# Designing a minibinder against a cyanobacterial ferredoxin domain

How does a small protein grip a surface that mixes greasy side chains, exposed backbone and charge? Nonpolar groups gain from being covered, but a polar group that gives up its water needs a partner in return. That is the problem posed by our target, a (2Fe-2S) ferredoxin domain-containing protein from Cyanophyceae, where leucines, an isoleucine and a tryptophan lie on strands near a loop of glycines and cysteines.

The target sequence, possibly one domain of the full protein: MVNASAGVGDTKRDRQVLICQNRTCLKQGSAAVLAKFLAVIRPNVTVIPTGCLGQCGSGPVVLLLPDKVWLHSVLQKDVPAIAERYCLKK

The starting minibinder, 91 residues long: GEIINLEIELPDGTVVTIQVEVDLDGKTYDEDNSREIIDIVKREVFARLRAEGLPFTKATRDNNVAIFQSKDGIEIEVFGTANGWLAIQNQ

Backbone model:
Amino acid sequence: MVNASAGVGDTKRDRQVLICQNRTCLKQGSAAVLAKFLAVIRPNVTVIPTGCLGQCGSGPVVLLLPDKVWLHSVLQKDVPAIAERYCLKK
Amino acid sequence: GEIINLEIELPDGTVVTIQVEVDLDGKTYDEDNSREIIDIVKREVFARLRAEGLPFTKATRDNNVAIFQSKDGIEIEVFGTANGWLAIQNQ
């Protein structure tokens, strides 16, 4: 059921942004980070709220795939630059 | 057990769909048990991939992301979400 939300014929998203929503990251503001990524999202990017990614002490944690770029201490204000640098490219 | 759905596109374009049931002994995934649970998920998914005859040769862990790689360049990441387990194919 959860995986069925993709658009018709559009399962080929090139990039995924994993944003930790575990308790510790939430206390550090990751809900606002998630909301901001959703607001700046592009069609080829899937934004995924995750459970614990293992680095919540340095949260909010964001993992960019496929490049495996781990970002720490991400603030809402950082999101547009992150999206421009990592999410707008093919 | 928890169900992990994998949809794997092989180099020839064939899509293989696999459901892996993982017994987490009633535990809910959280930061206190994440190390143990990711190790279980990694082991069980890797075993199933090999049982299906797929050419996966490497299973590693990058923090709480399980990563599976085949000799022909397929890569899959598996991780937990609020709605269950998700698998993404990078290659």

All structures and binding effects here are computed rather than measured, so they may be mistaken. Each mutant is made from the best design so far, the parent, and compared with it. Edits are always to the binder.

1. We begin with Ala82→Trp, in a loop where the alanine has no lasting contact with the target. The mutant ranks far lower and is dropped. It cannot be placed on the target with confidence, so we have no contacts to read. Perhaps there is no room here for an indole ring.

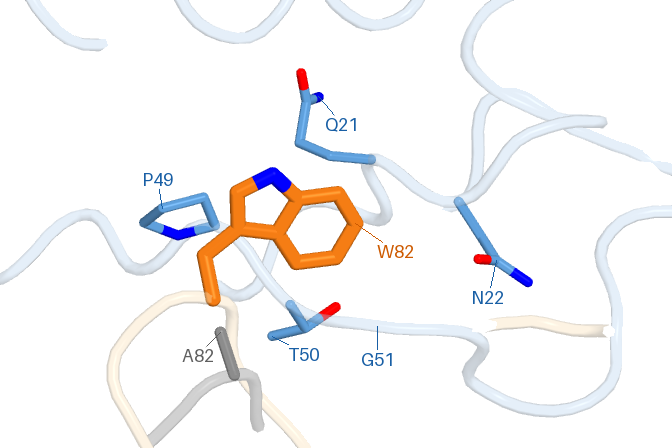
Ala82→Trp near target Gln21, Asn22, Pro49, Thr50 and Gly51, with the old side chain gray, the new one orange and target residues blue, as in all close-ups. These views use one predicted model apiece and draw its polar contacts as dashes; some don't hold up in repeat predictions, and the text doesn't count them.

2. Glu77→Phe changes a residue of the fifth strand that rests against target Leu65. This mutant is predicted to bind more tightly and becomes the parent. The pose shifts, the ring covers target Leu65, Pro66 and Lys68, and binder Asn64 gains contact with target Cys52. A phenyl ring probably suits leucine, proline and the hydrocarbon stem of lysine better than a carboxylate, which is costly to strip of water.

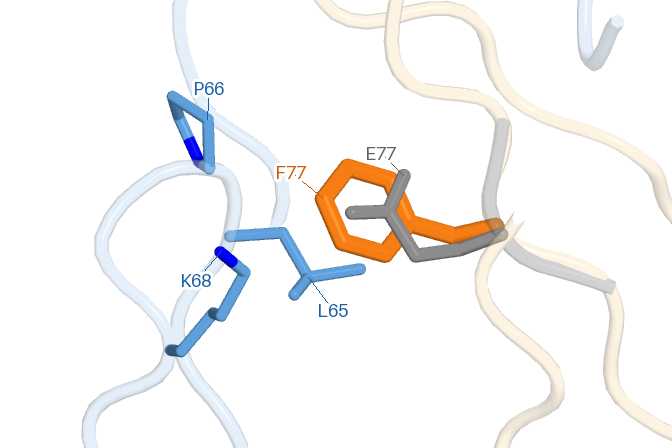
Glu77→Phe with target Leu65, Pro66 and Lys68.

3. Now we combine Glu31→Tyr, Ile67→Lys, Phe79→Leu and Gly80→Gln. Loop residue Glu31 hydrogen-bonds to target Asn22 and Thr24 and touches Cys52. On the strands, Ile67 meets target Lys68, Phe79 covers target Leu18, Ile48 and Thr50, and Gly80 pairs its backbone with target Gly51. By the score, the mutant is far inferior. Gln80 keeps the backbone bond, but Tyr31 retains only Cys52, Lys67 has no stable partner, and Leu79 misses Ile48. In the shifted pose, binder Phe77 and Thr81 also leave target Pro66 and Thr50, respectively. Both polar and nonpolar contacts suffer, and we cannot blame any single edit.

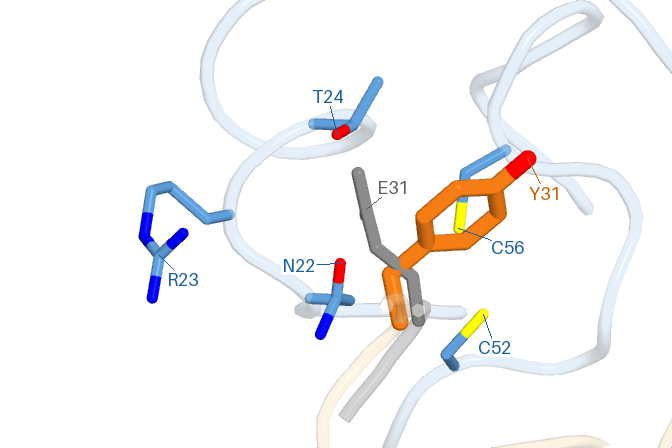
Glu31→Tyr with target Asn22, Arg23, Thr24, Cys52 and Cys56.

4. Asn63→Gly removes a loop side chain that hydrogen-bonds to target Gln55 and lies against it and Trp70. The ranking hardly moves, and the parent stays. Glycine only grazes target Leu53, Gln55 and Trp70, which suggests that the asparagine's contacts are worth little.

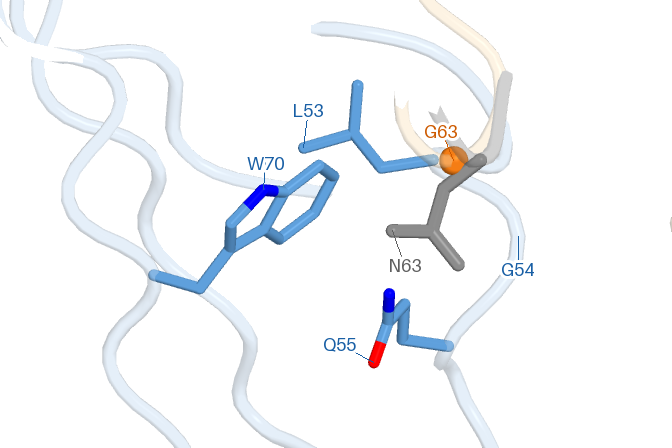
Asn63→Gly with target Leu53, Gly54, Gln55 and Trp70.

5. Gly80→His adds a side chain where the fifth strand makes its backbone hydrogen bond to target Gly51. The mutant ranks higher, and we carry it forward. That bond persists, but histidine adds no contact, while binder Tyr29 loses its packing against target Gly51 and binder Asn64 its packing against Cys52. The contacts do not explain the gain. One possibility is that replacing flexible glycine steadies the strand.

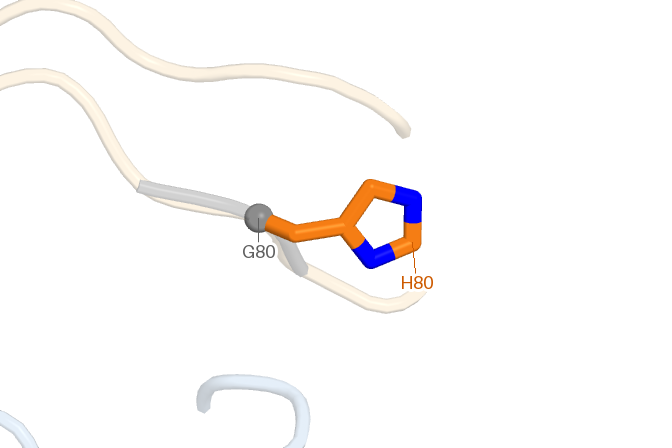
Gly80→His, with no target residue close enough to be drawn.

6. Glu31→Asp keeps the charge and shortens the side chain by one carbon. In this parent, the glutamate hydrogen-bonds to target Asn22 and Thr24 and lies against Arg23 and Cys52. Predicted binding is weaker. Aspartate holds only the bond to Asn22, so reach appears to matter as well as charge.

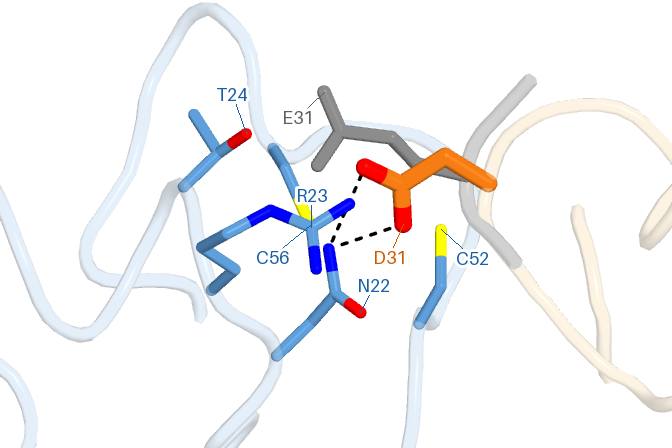
Glu31→Asp with target Asn22, Arg23, Thr24, Cys52 and Cys56.

7. Next door in the loop, Asp30→Ser replaces a residue that forms a salt bridge with target Arg23. The mutant is about level with the parent, which we keep. Serine finds no regular partner, so the bridge seems dispensable, as ion pairs often are when water competes for them.

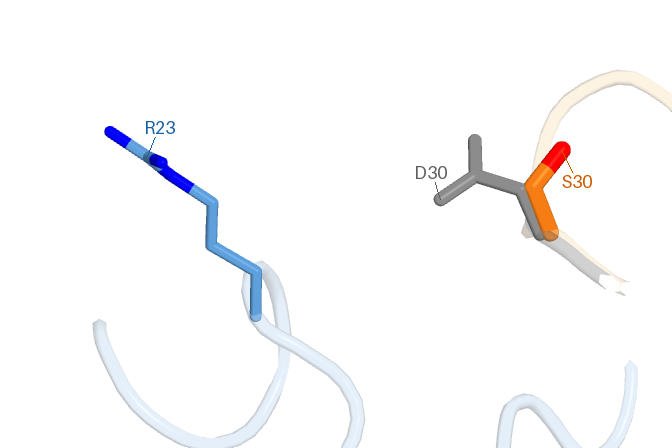
Asp30→Ser with target Arg23.

8. Asp32→Ala removes another loop carboxylate that pairs with target Arg23. By the score, it is neither superior nor inferior, and the parent stands. The pose shifts and alanine makes no lasting contact. Either aspartate can apparently go on its own, though we have not seen both removed together.

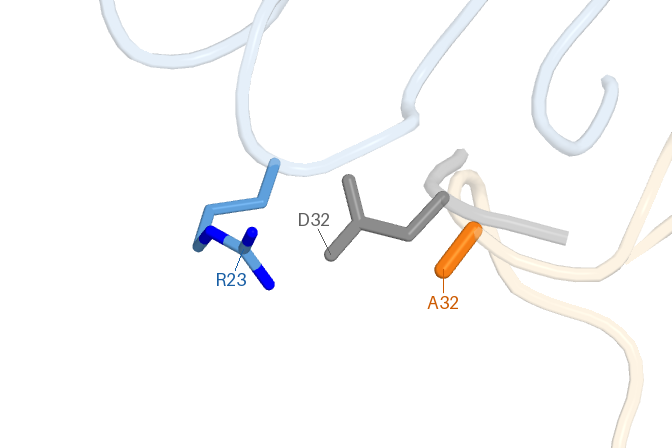
Asp32→Ala with target Arg23.

9. Asn63→Arg puts a long, positive side chain in place of the amide that bonds to target Gln55 and touches Trp70. Predicted binding is essentially unchanged, so we keep asparagine. Arginine rests against both target residues without the hydrogen bond. Like the glycine result, this suggests a tolerant position.

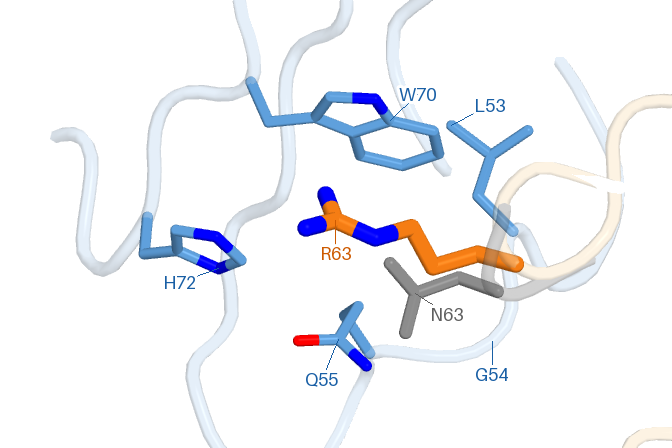
Asn63→Arg with target Leu53, Gly54, Gln55, Trp70 and His72.

10. Here we make Asp62→Ser, Asn63→Phe, Leu86→Asn and Asn90→Lys together. Asp62, on the third strand, touches and hydrogen-bonds to target Trp70, while Asn63 meets target Gln55 and Trp70. Leu86, on the sixth strand, contacts target Ile48, and Asn90, in the tail, contacts target Pro66. This mutant ranks lower. The pose shifts, Ser62 keeps its hydrogen bond but not its packing, Phe63 packs without bonding to Gln55, and Lys90 stays on Pro66. Asn86 merely brushes target Val2 and Ile48. Losing the leucine's nonpolar contact is a plausible cost, but that edit is not isolated.

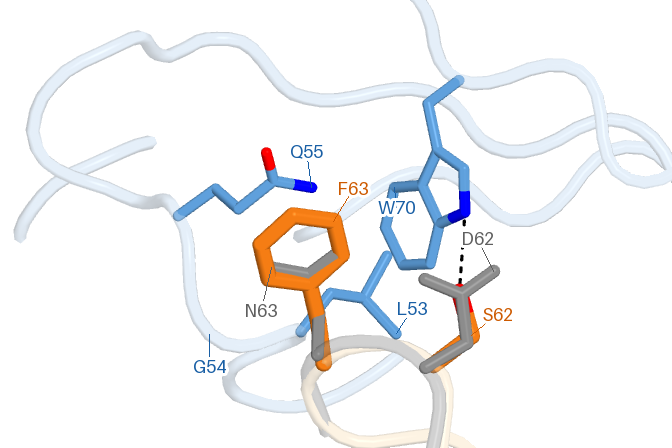
Asn63→Phe and Asp62→Ser with target Leu53, Gly54, Gln55 and Trp70.

11. Asn64→Tyr alters a loop residue that hydrogen-bonds to the backbone of target Cys52, pairs its own backbone with Leu53, and lies against Leu53 and Gly54. The mutant is predicted to bind more weakly. Tyrosine touches all these residues and keeps the backbone pairing, and binder Glu31 gains a salt bridge to target Arg23. But the bond to Cys52 is gone. A small amide probably satisfies this exposed backbone better than a ring can.

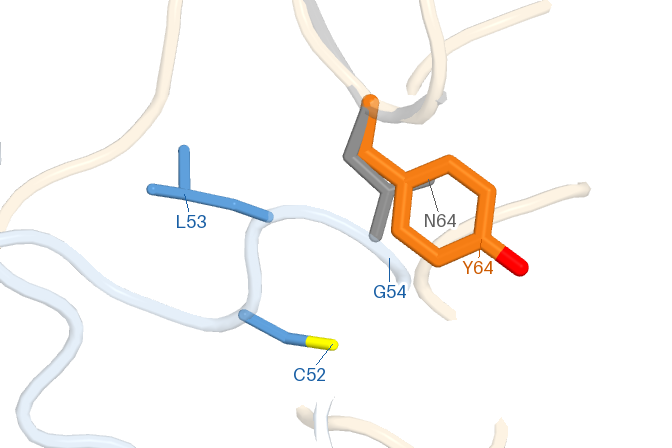
Asn64→Tyr with target Cys52, Leu53 and Gly54.

12. Glu31→Trp returns to the glutamate that bonds to target Asn22 and Thr24 and touches Arg23 and Cys52. The result is inferior by the score. Tryptophan lies against target Cys52 and Cys56 and makes no hydrogen bonds. Aspartate, tyrosine and tryptophan all lose the link to Thr24, which suggests that this spot needs a polar group of the right length.

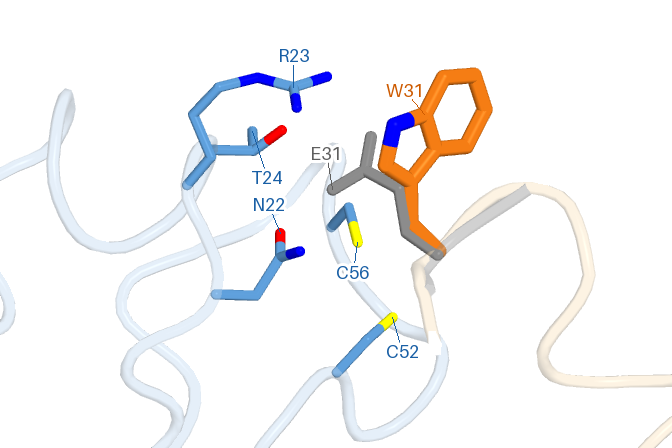
Glu31→Trp with target Asn22, Arg23, Thr24, Cys52 and Cys56.

13. Asn63→Ser offers a small hydroxyl where the amide bonds to target Gln55 and leans on Trp70. The two designs rank about equally, and the parent remains. Serine still touches both residues but bonds instead to the backbone of target Leu53. Again, the particular contacts made here seem to matter little.

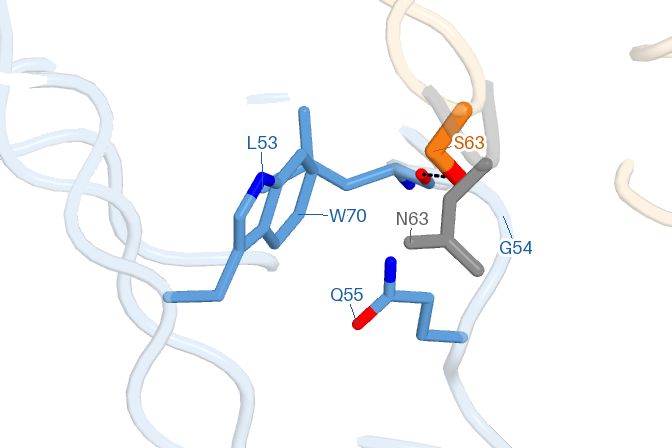
Asn63→Ser with target Leu53, Gly54, Gln55 and Trp70.

14. Glu75→Lys reverses the charge of a fifth-strand residue that forms a salt bridge with target Lys68. The mutant is predicted to bind much more weakly. Lys75 has no stable contact and the pose shifts, costing binder Asp62 its hydrogen bond to target Trp70 and binder Asn64 its contact with target Gly54. Repulsion between the lysines probably disturbs the wider interface.

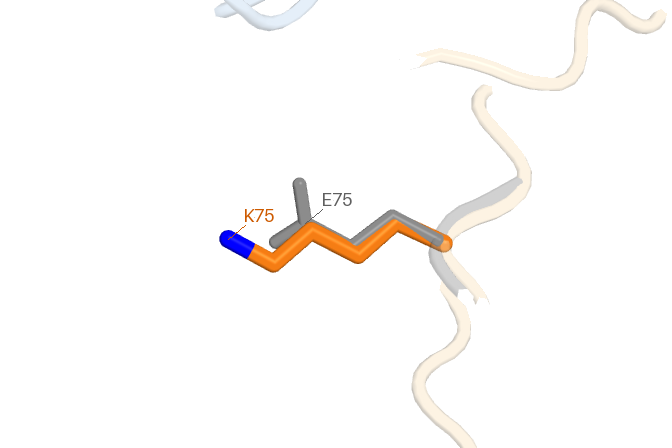
Glu75→Lys, with the old binder laid onto the new pose and no target residue close enough to be drawn.

15. We now combine Asp62→Glu, Asn63→His, Ile88→Thr and Asn90→Pro. Asp62 bonds to target Trp70, Asn63 bonds to target Gln55 and touches Trp70, Ile88 on the sixth strand meets target Gln16, and Asn90 meets target Pro66. The mutant is superior by the score and becomes the parent. Glu62 and His63 preserve the old contacts, with Glu62 also reaching target Lys68. Thr88 hydrogen-bonds to target Gln16 and touches Lys12, and Pro90 nestles against target Gln16, Leu65 and Pro66. Elsewhere, binder Gln89 pairs its backbone with target Lys12, binder Glu9 forms a salt bridge with target Arg13, and binder Asn64 regains its packing on target Cys52, although binder Thr81 leaves target Thr50. A better-seated tail may explain the gain, but the credit belongs to the edits as a group.

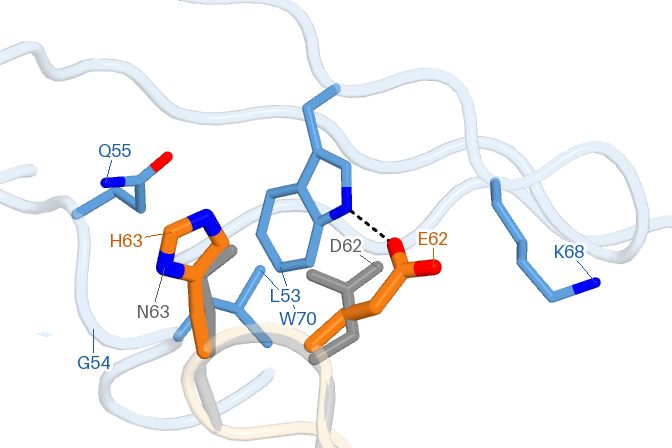
Asn63→His and Asp62→Glu with target Leu53, Gly54, Gln55, Lys68 and Trp70.

16. Glu75→Gln neutralizes the residue that pairs with target Lys68, while keeping its shape. Predicted binding stays about the same, and we retain the parent. Glutamine only skims target Pro66 and Lys68, and binder Ile67 loses contact with that lysine, but binder Glu62 takes over the salt bridge. With another carboxylate available, a neutral residue here seems affordable.

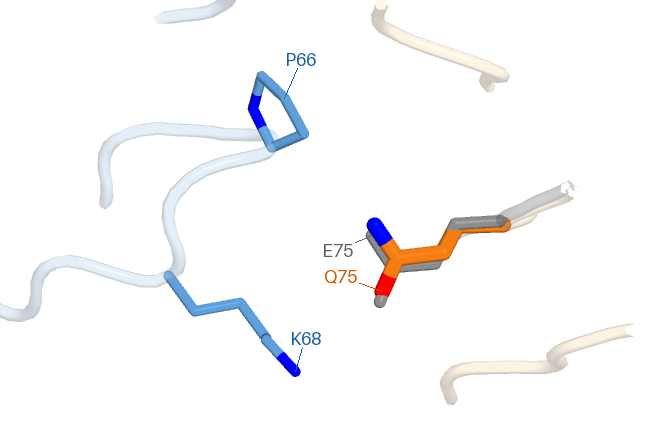
Glu75→Gln with target Pro66 and Lys68.

17. This mutant carries His63→Trp, Asn64→Val, Val65→Ile and His80→Leu. His63 meets target Gln55 and Trp70, and Val65, on the fourth strand, also touches Trp70. Asn64 bonds to the target backbone at Cys52 and Leu53, and His80 does so at Gly51. The mutant ranks far lower, and no reliable placement on the target emerges. Removing the Asn64 amide is a suspect, given the tyrosine result, but we cannot separate the edits.

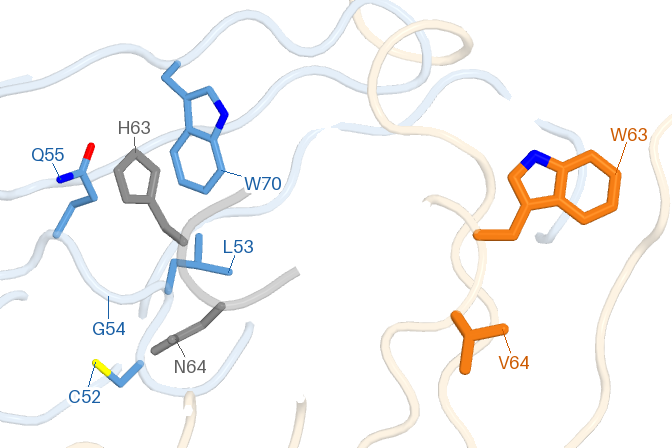
Asn64→Val and His63→Trp with target Cys52, Leu53, Gly54, Gln55 and Trp70, the mutant laid onto the earlier design's pose.

The best design overall is mutant 15, which carries Glu77→Phe, Gly80→His, Asp62→Glu, Asn63→His, Ile88→Thr and Asn90→Pro. It ranks far higher than the start, and its interface is predicted with confidence.

Its sequence: GEIINLEIELPDGTVVTIQVEVDLDGKTYDEDNSREIIDIVKREVFARLRAEGLPFTKATREHNVAIFQSKDGIEIFVFHTANGWLATQPQ

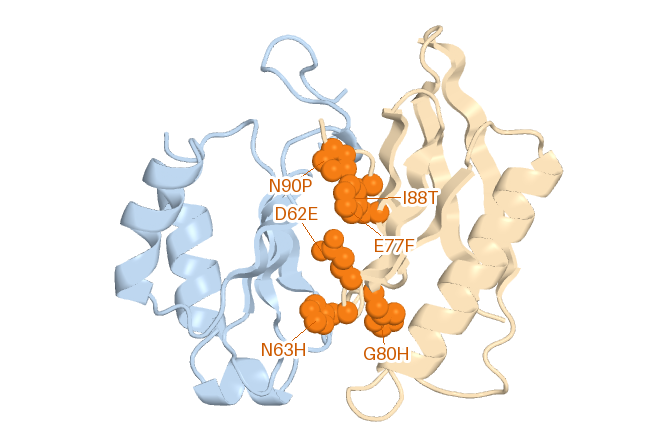
The whole final complex, with the target pale blue, the binder pale orange and side chains that differ from the start as orange spheres.

So what does this target want from a binder? On its strands, the predictions favor nonpolar cover, most clearly phenylalanine at binder position 77 over target Leu65, Pro66 and Lys68. Binder Phe79 and Leu86 cover the patch around target Ile48, though neither is tested alone.

Around the target's cysteine loop, the predictions favor well-fitted polar groups: binder Asn64 for the backbone of target Cys52, and binder Glu31 to reach target Asn22 and Thr24. Position 80 pairs its backbone with target Gly51, and histidine is preferred there over glycine for reasons the contacts leave open.

A carboxylate near target Lys68, from binder position 75 or 62, appears welcome. Glu62, His63, Thr88 and Pro90 are favored as a set, with the tail lying along target Lys12, Arg13 and Gln16. Binder positions 30, 32 and 63 tolerate the single edits tried.

What the predictions advise against in the binder is lysine at 75, tryptophan at 82, a shorter or aromatic side chain at 31, and tyrosine in place of the amide at 64.